The surface that this binder covered on its target, a MaoC-like domain-containing protein from Bacillales, had two parts. One was an exposed strand edge offering backbone hydrogen bonds, and the other a neighbouring, largely nonpolar patch of helices. The 68-residue minibinder paired its second strand with that edge and laid its third helix across the patch. All structures and binding effects described here were computed, not measured.

Target sequence: MMKKFITAEAIRQYAAASQDLSAIHLDEDAAAEVGFKRPIAHGMYLMGLAQSLYLAEHRAQWITQYELKFHQPIEVDNVVIFDFVEDDCAVKVILTTEAGDVIASGAFSVKEV

Starting binder sequence: QSKLTAEYDKDGNLLFRFRFVSLSDAKRFYKKAKKALKGEDDPDDANLSDSERLLVKLFIGQVVLENQ

Structure prediction before any mutation:
């Protein structure tokens, strides 16, 4: 189990680098139109971040396949909890809020480098 | 071919799925993501397929933390 604080600054940096500049991720008014007080994190950012957190503790591995389903968005400047459950070369991954709501769930396969 | 797809399932939930054909390909996308973060490469490179562009953007998510 790992916790990460998803900052508005990291989301702006991701948006610029990826060129995914959709207003819902960057503009409080755009987020408010769909019912959020803050912009929401990119799903692709969270998917990549989960990959980063896992591989930081498994430096001899690489991910060969990865699927992740998003159940609900998460606003910037919130904590996301990452849970990895390893079973042989398969890893189940679940992202939750501190309140226990599922943000995303999926799995990936690994091989040794 | 290494690829990433984005689909909505029957309940409207967004599903991302990728597969790499080799470690060499995974390393190639990682390097492109590092350059994109520095402003030295275009994540929407015209020579990449739409699926490959999504892989670059996934790897940018991986490397943003490393840049802090």
């Amino acid at each position: 189990m790992m916790k990460k604080f998803i900052t508005a600054e990291a989301i702006r940096q991701y948006a610029a680098a990826s060129q995914d500049l959709s207003a819902i991720h960057l503009d409080e008014d755009a987020a408010a139109e769909v019912g959020f007080k803050r912009p929401i994190a990119h799903g692709m950012y969270l998917m990549g971040l989960a990959q980063s957190l896992y591989l930081a503790e498994h430096r001899a591995q690489w991910i060969t396949q990865y699927e992740l389903k998003f159940h609900q968005p998460i606003e910037v400047d919130n904590v996301v909890i990452f849970d990895f459950v390893e079973d042989d070369c398969a890893v189940k991954v679940i992202l939750t809020t501190e309140a226990g709501d599922v943000i995303a769930s999926g799995a990936f396969s690994v091989k040794e480098v | 071919q290494s690829k990433l797809t984005a689909e909505y399932d029957k309940d409207g939930n967004l599903l991302f799925r990728f597969r790499f054909v080799s470690l060499s390909d995974a390393k190639r996308f990682y390097k492109k993501a590092k350059k994109a973060l520095k402003g030295e490469d275009d994540p929407d490179d015209a020579n990449l397929s739409d699926s490959e562009r999504l892989l670059v953007k996934l790897f940018i998510g991986q490397v943003v933390l490393e840049n802090q």

Each mutant was made from the best design so far and compared with it.

## Mutant 1: A26->L

A26->L rendered the binder neither more nor less potent in predicted binding. In the binder's first helix, alanine rested against target W62, and leucine did the same. The larger side chain found no additional partner, while elsewhere binder P43 lost contact with target S18 and Q19. The starting design was kept.

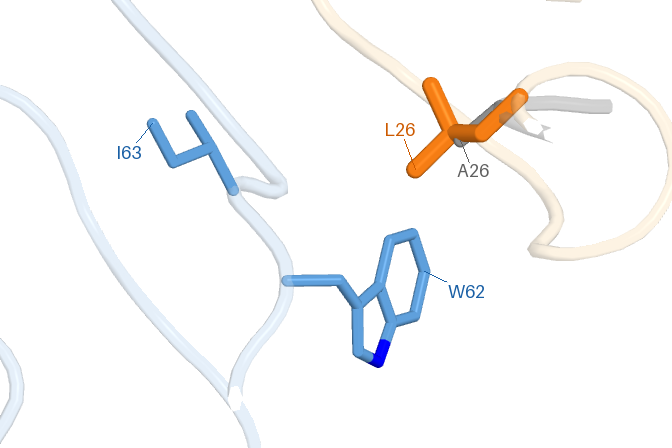
A26->L beside target W62 and I63, with the old side chain in gray, the new one in orange and target residues in blue. Throughout, dashed lines are the polar contacts of just the one model drawn; the text counts only contacts that most of the models share.

## Mutant 2: F18->M/L58->V

In a word, the prediction for F18->M/L58->V was "better". On the binder's second strand, F18 had touched target M47, I63, Q65 and Y66. Methionine kept only the packing and backbone hydrogen bonding with Y66. In the third helix, valine preserved leucine's contacts with target M44 and M47 but no longer reached G48.

Slimmer side chains may have eased crowding around target M47, although the contacts alone did not explain the gain, and this comparison could not apportion it. Both mutations were carried forward.

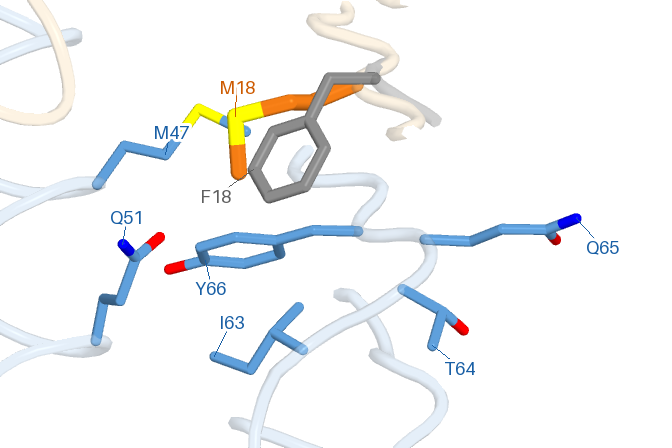
F18->M with target M47, Q51 and the stretch from I63 to Y66.

## Mutant 3: F16->Y/D44->T

In silico, the affinity of F16->Y/D44->T was on par with the best design so far. Binder F16, on the pairing strand, lay against target G43, M44, M47 and F70. Tyrosine added a hydroxyl and retained all but G43, along with the backbone bond to target L68. Position 44, in the binder's second helix, only grazed the target as either aspartate or threonine. Neither mutation was retained.

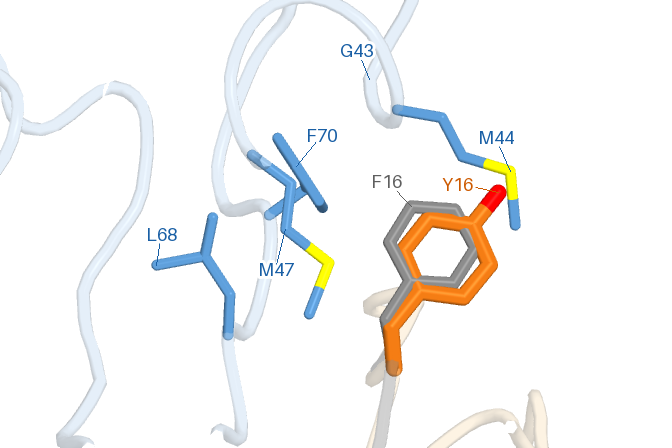
F16->Y among target G43, M44, M47, L68 and F70.

## Mutant 4: V58->S/V64->L

As for V58->S/V64->L, the binder was predicted to bind about as well as before. Both sites lay in its third helix. The small, polar serine stayed against target M44 but gave up M47, while position 64 moved from target Y14 and Y45 to Q13 and Y14. The mutations may each have been harmless or may have offset one another, and both were set aside.

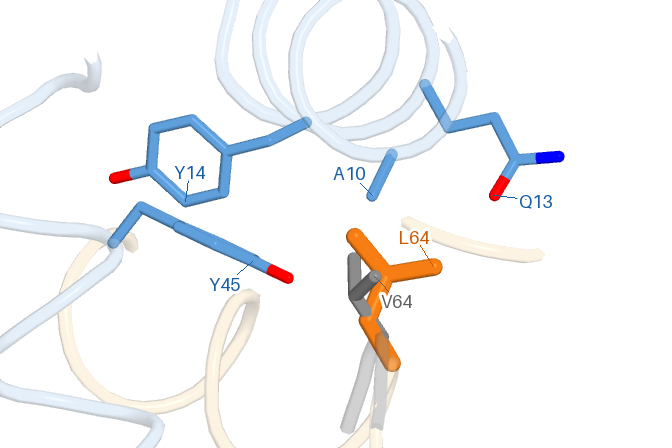
V64->L near target A10, Q13, Y14 and Y45.

## Mutant 5: L65->F

L65->F made the design a more potent binder in the prediction. Near the end of the third helix, leucine had contacted target K4, L49, S52 and L53, and phenylalanine met the same residues except S52. A flat ring might have suited the two leucines and the lysine's hydrocarbon stem better than a branched chain did, but no new contact accounted for the improvement. F65 joined the best design so far.

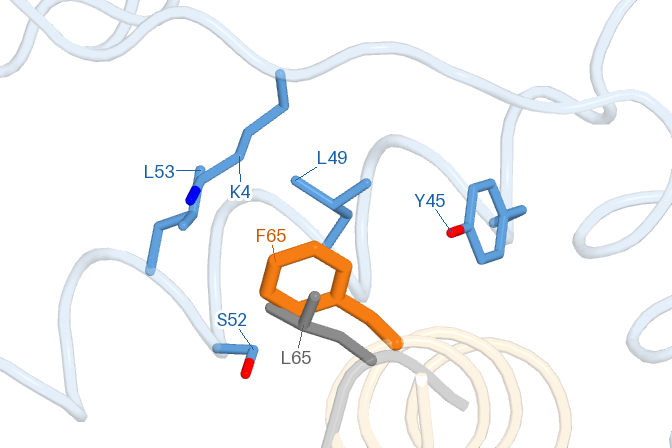
L65->F with target K4, Y45, L49, S52 and L53.

## Mutant 6: L15->V

The word for the computed effect of L15->V was "neutral". Leucine on the binder's pairing strand leaned on target K69, whereas valine touched both E67 and K69. Valine generally suits strands, but it probably gained little from a nonpolar contact with a charged neighbour. L15 stayed.

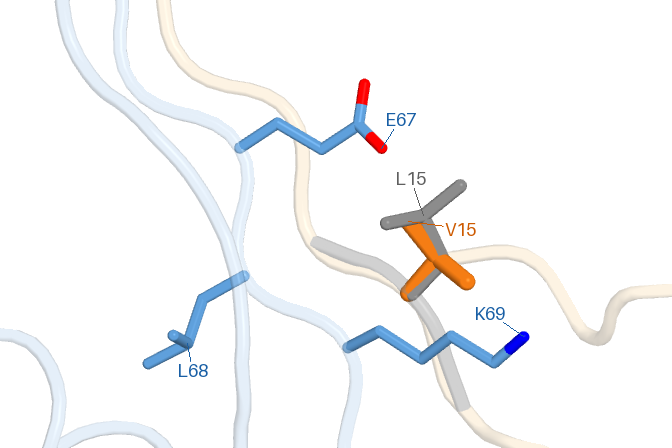
L15->V alongside target E67, L68 and K69.

## Mutant 7: I60->W

The modelled affinity of I60->W declined relative to the best design so far. Isoleucine in the third helix fitted against target Y14, A17 and S18, and the much larger tryptophan had the same partners. Contacts shifted elsewhere, with binder P43 leaving target S18 and Q19 and binder L4 trading target M47 for M44. The indole may have been too bulky to sit on this helix face without disturbing the fit. I60 was kept.

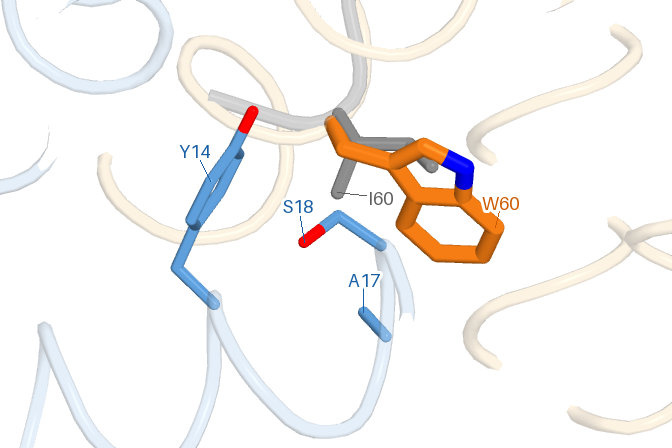
I60->W against target Y14, A17 and S18.

## Mutant 8: F65->A

With F65->A, the binder ended up with about the same predicted affinity. Removing the ring cost the contacts with target K4 and L53 and left only L49. That tolerance argued against crediting phenylalanine's earlier advantage simply to its size. Leucine may instead have fitted awkwardly here, though the contacts did not show how. F65 remained in the design.

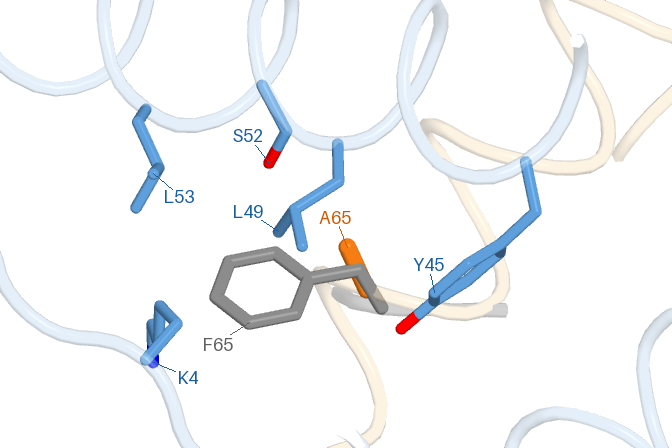
F65->A with target K4, Y45, L49, S52 and L53.

## Mutant 9: D9->Y

D9->Y left the binder less potent in modelled binding. Aspartate on its first strand had formed a salt bridge with target K69, while tyrosine made no lasting contact with the target. The likely cause was the loss of a charge pair beside the paired strands, which a neutral aromatic ring could not replace. D9 was retained.

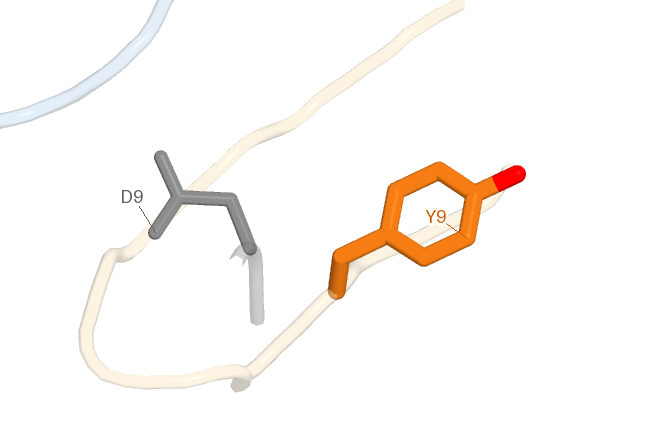
D9->Y, with the old binder laid onto the new pose and no target residue near enough to be drawn.

## Mutant 10: E66->S

Summed up in a word, predicted binding with E66->S was "worse". Glutamate at the end of the binder's third helix had hydrogen-bonded to target S52, but serine found no stable partner. Although serine can also form hydrogen bonds, it was probably too short to span the gap, and its lower helix propensity may have added to the cost. The mutation was dropped.

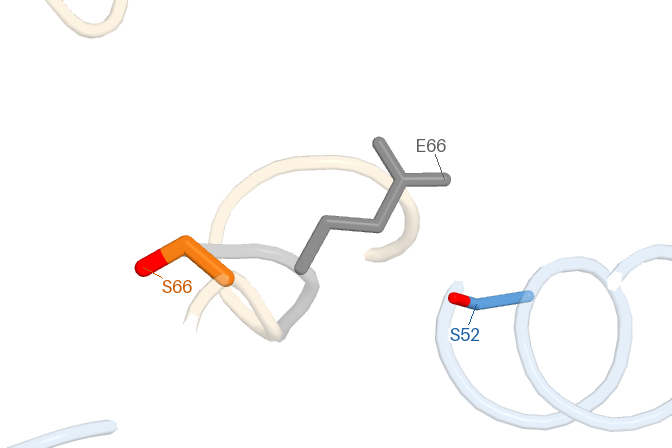
E66->S and target S52.

## Mutant 11: L23->Y

The computed affinity of L23->Y was level with that of the best design so far. Leucine in the binder's first helix lay against target W62 and the terminal V113, and tyrosine kept both contacts. An aromatic ring beside the tryptophan apparently offered no more than an aliphatic chain, so L23 stayed.

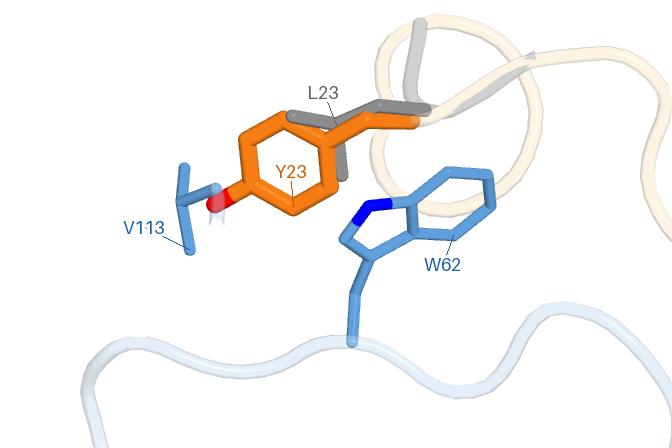
L23->Y next to target W62 and V113.

## Mutant 12: L23->E

As for L23->E, the design was expected to bind much as before. Glutamate also took over leucine's contacts with target W62 and V113, presumably through its methylene groups. Tolerance of a charge suggested a site open enough for the carboxylate to remain in water. The mutation was not carried forward.

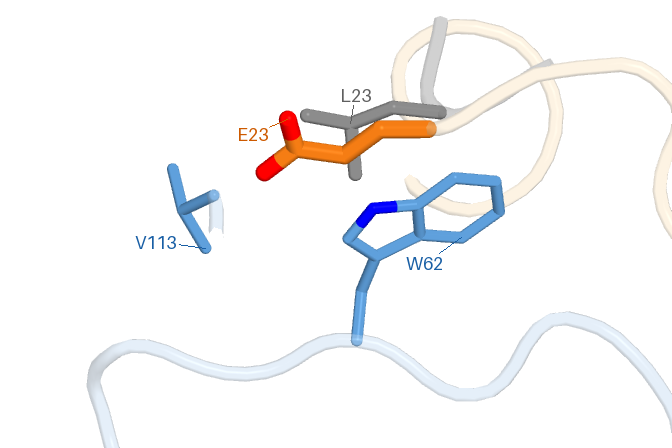
L23->E next to target W62 and V113.

## Mutant 13: F16->L/L23->R

F16->L/L23->R made the binder neither stronger nor weaker in the prediction. Leucine at position 16 lost target G43 but held M44, M47, F70 and the backbone bond to L68, suggesting that this nonpolar site did not require a ring. Arginine at position 23 still touched target W62 and V113, as expected of a site indifferent to charge. Neither mutation was adopted.

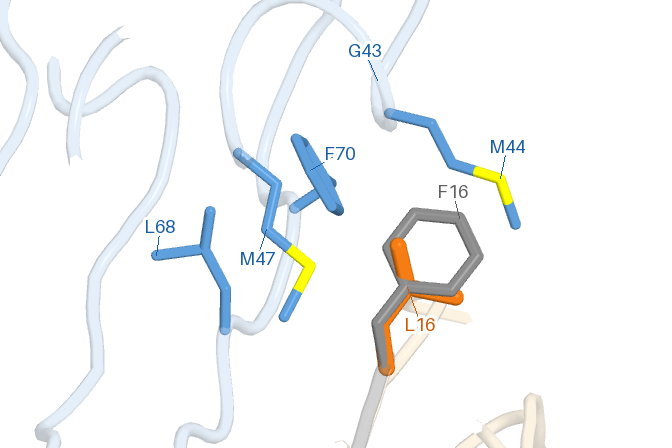
F16->L among target G43, M44, M47, L68 and F70.

## Mutant 14: V58->L

"Neutral" best described the predicted effect of V58->L. The restored leucine, like valine, sat against target M44 and M47, so either aliphatic side chain seemed to suit the two methionines. This reversal pointed to F18->M as the likelier source of the gain in mutant 2, although the binder had since acquired F65. V58 was kept.

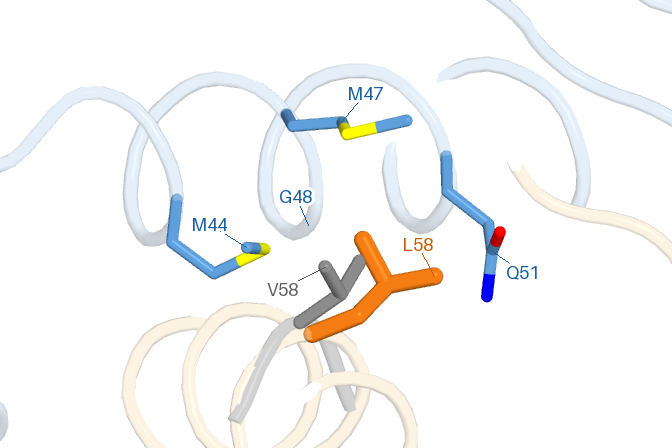
V58->L with target M44, M47, G48 and Q51.

## Mutant 15: F20->L

In silico, F20->L improved on the affinity of the best design so far. Both residues engaged the target through a backbone hydrogen bond from the pairing strand to T64, so the direct contact did not explain the gain. Elsewhere, binder L4 and K57 picked up target M44 and binder V64 reached target A10, while binder P43 and L54 lost contacts. The smaller side chain may have let the binder settle differently on the surface. L20 was carried forward.

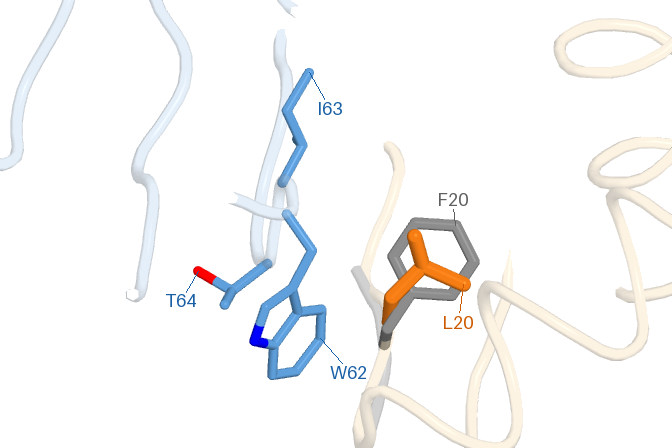
F20->L beside target W62, I63 and T64.

## Mutant 16: K57->I

With K57->I, the binder ended up with far weaker predicted binding. Lysine in its third helix had made a backbone hydrogen bond to target Y14 and lain against S18 and M44. Isoleucine lost Y14 and S18, touching M44 and G48 instead. Along the same helix, binder V58, Q62 and V64 parted from target M44, G48 and A10, respectively. Branching at the beta carbon, close to the backbone, may have unseated the helix. K57 was retained.

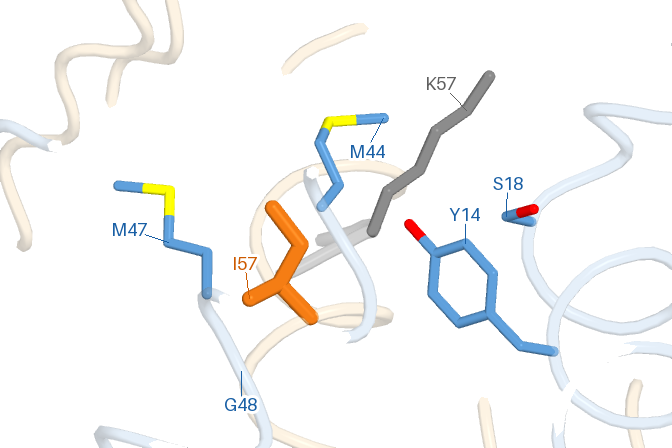
K57->I with target Y14, S18, M44, M47 and G48.

## Mutant 17: K57->L

K57->L left the binder's predicted potency essentially unchanged. Leucine reproduced lysine's backbone hydrogen bond to target Y14 and its packing with S18 and M44, though binder V58 again lost target M44. The positive charge therefore appeared dispensable. Since leucine and isoleucine differ in where they branch, the contrast implicated shape near the backbone. The design kept K57.

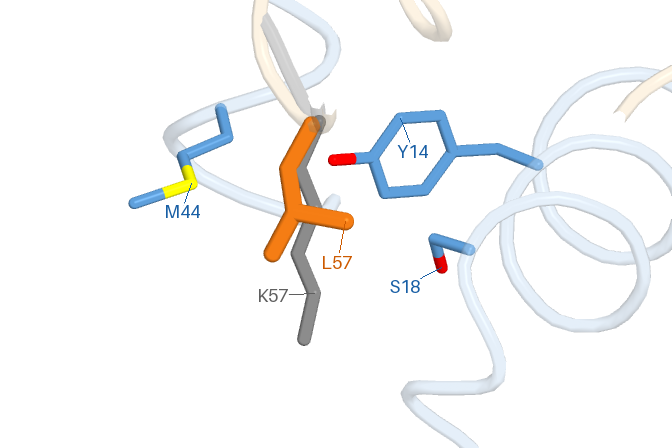
K57->L with target Y14, S18 and M44.

## The resulting design

The best design overall was mutant 15, which carried F18->M/F20->L/L58->V/L65->F and was predicted to bind far better than the start, with a confidently modelled interface.

Final binder sequence: QSKLTAEYDKDGNLLFRMRLVSLSDAKRFYKKAKKALKGEDDPDDANLSDSERLLVKVFIGQVVFENQ

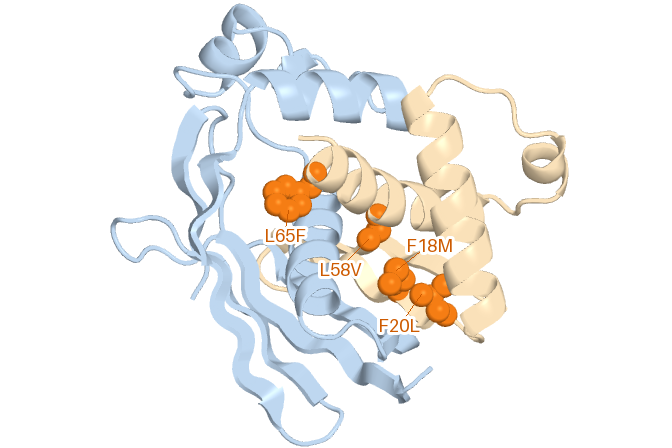
The whole final complex, with the target in pale blue, the binder in pale orange and the side chains that differ from the start as orange spheres.

Along the strand edge, the predictions favored a binder whose positions 14, 16, 18 and 20 paired through the backbone with target F70, L68, Y66 and T64. Binder position 16 accepted phenylalanine, tyrosine or leucine against the target's methionines. Leucine was preferred to phenylalanine at 20, as methionine probably was at 18. Salt bridges from binder D9 to target K69 and from binder R17 to target E67 accompanied the pairing, though only the first was tested.

On the helical patch, they favored lysine or leucine at binder position 57, with its backbone bond to target Y14 intact, modest aliphatic residues at 58 and 60, and glutamate at 66 to reach target S52. Binder Q62 and V64 added to this face. Phenylalanine surpassed leucine at 65, yet alanine served about as well, and binder positions 23 and 26 tolerated every replacement tried. The changes to avoid, by these predictions, were beta-branched isoleucine at 57, a bulky ring at 60, and removal of the acidic side chains at 9 and 66.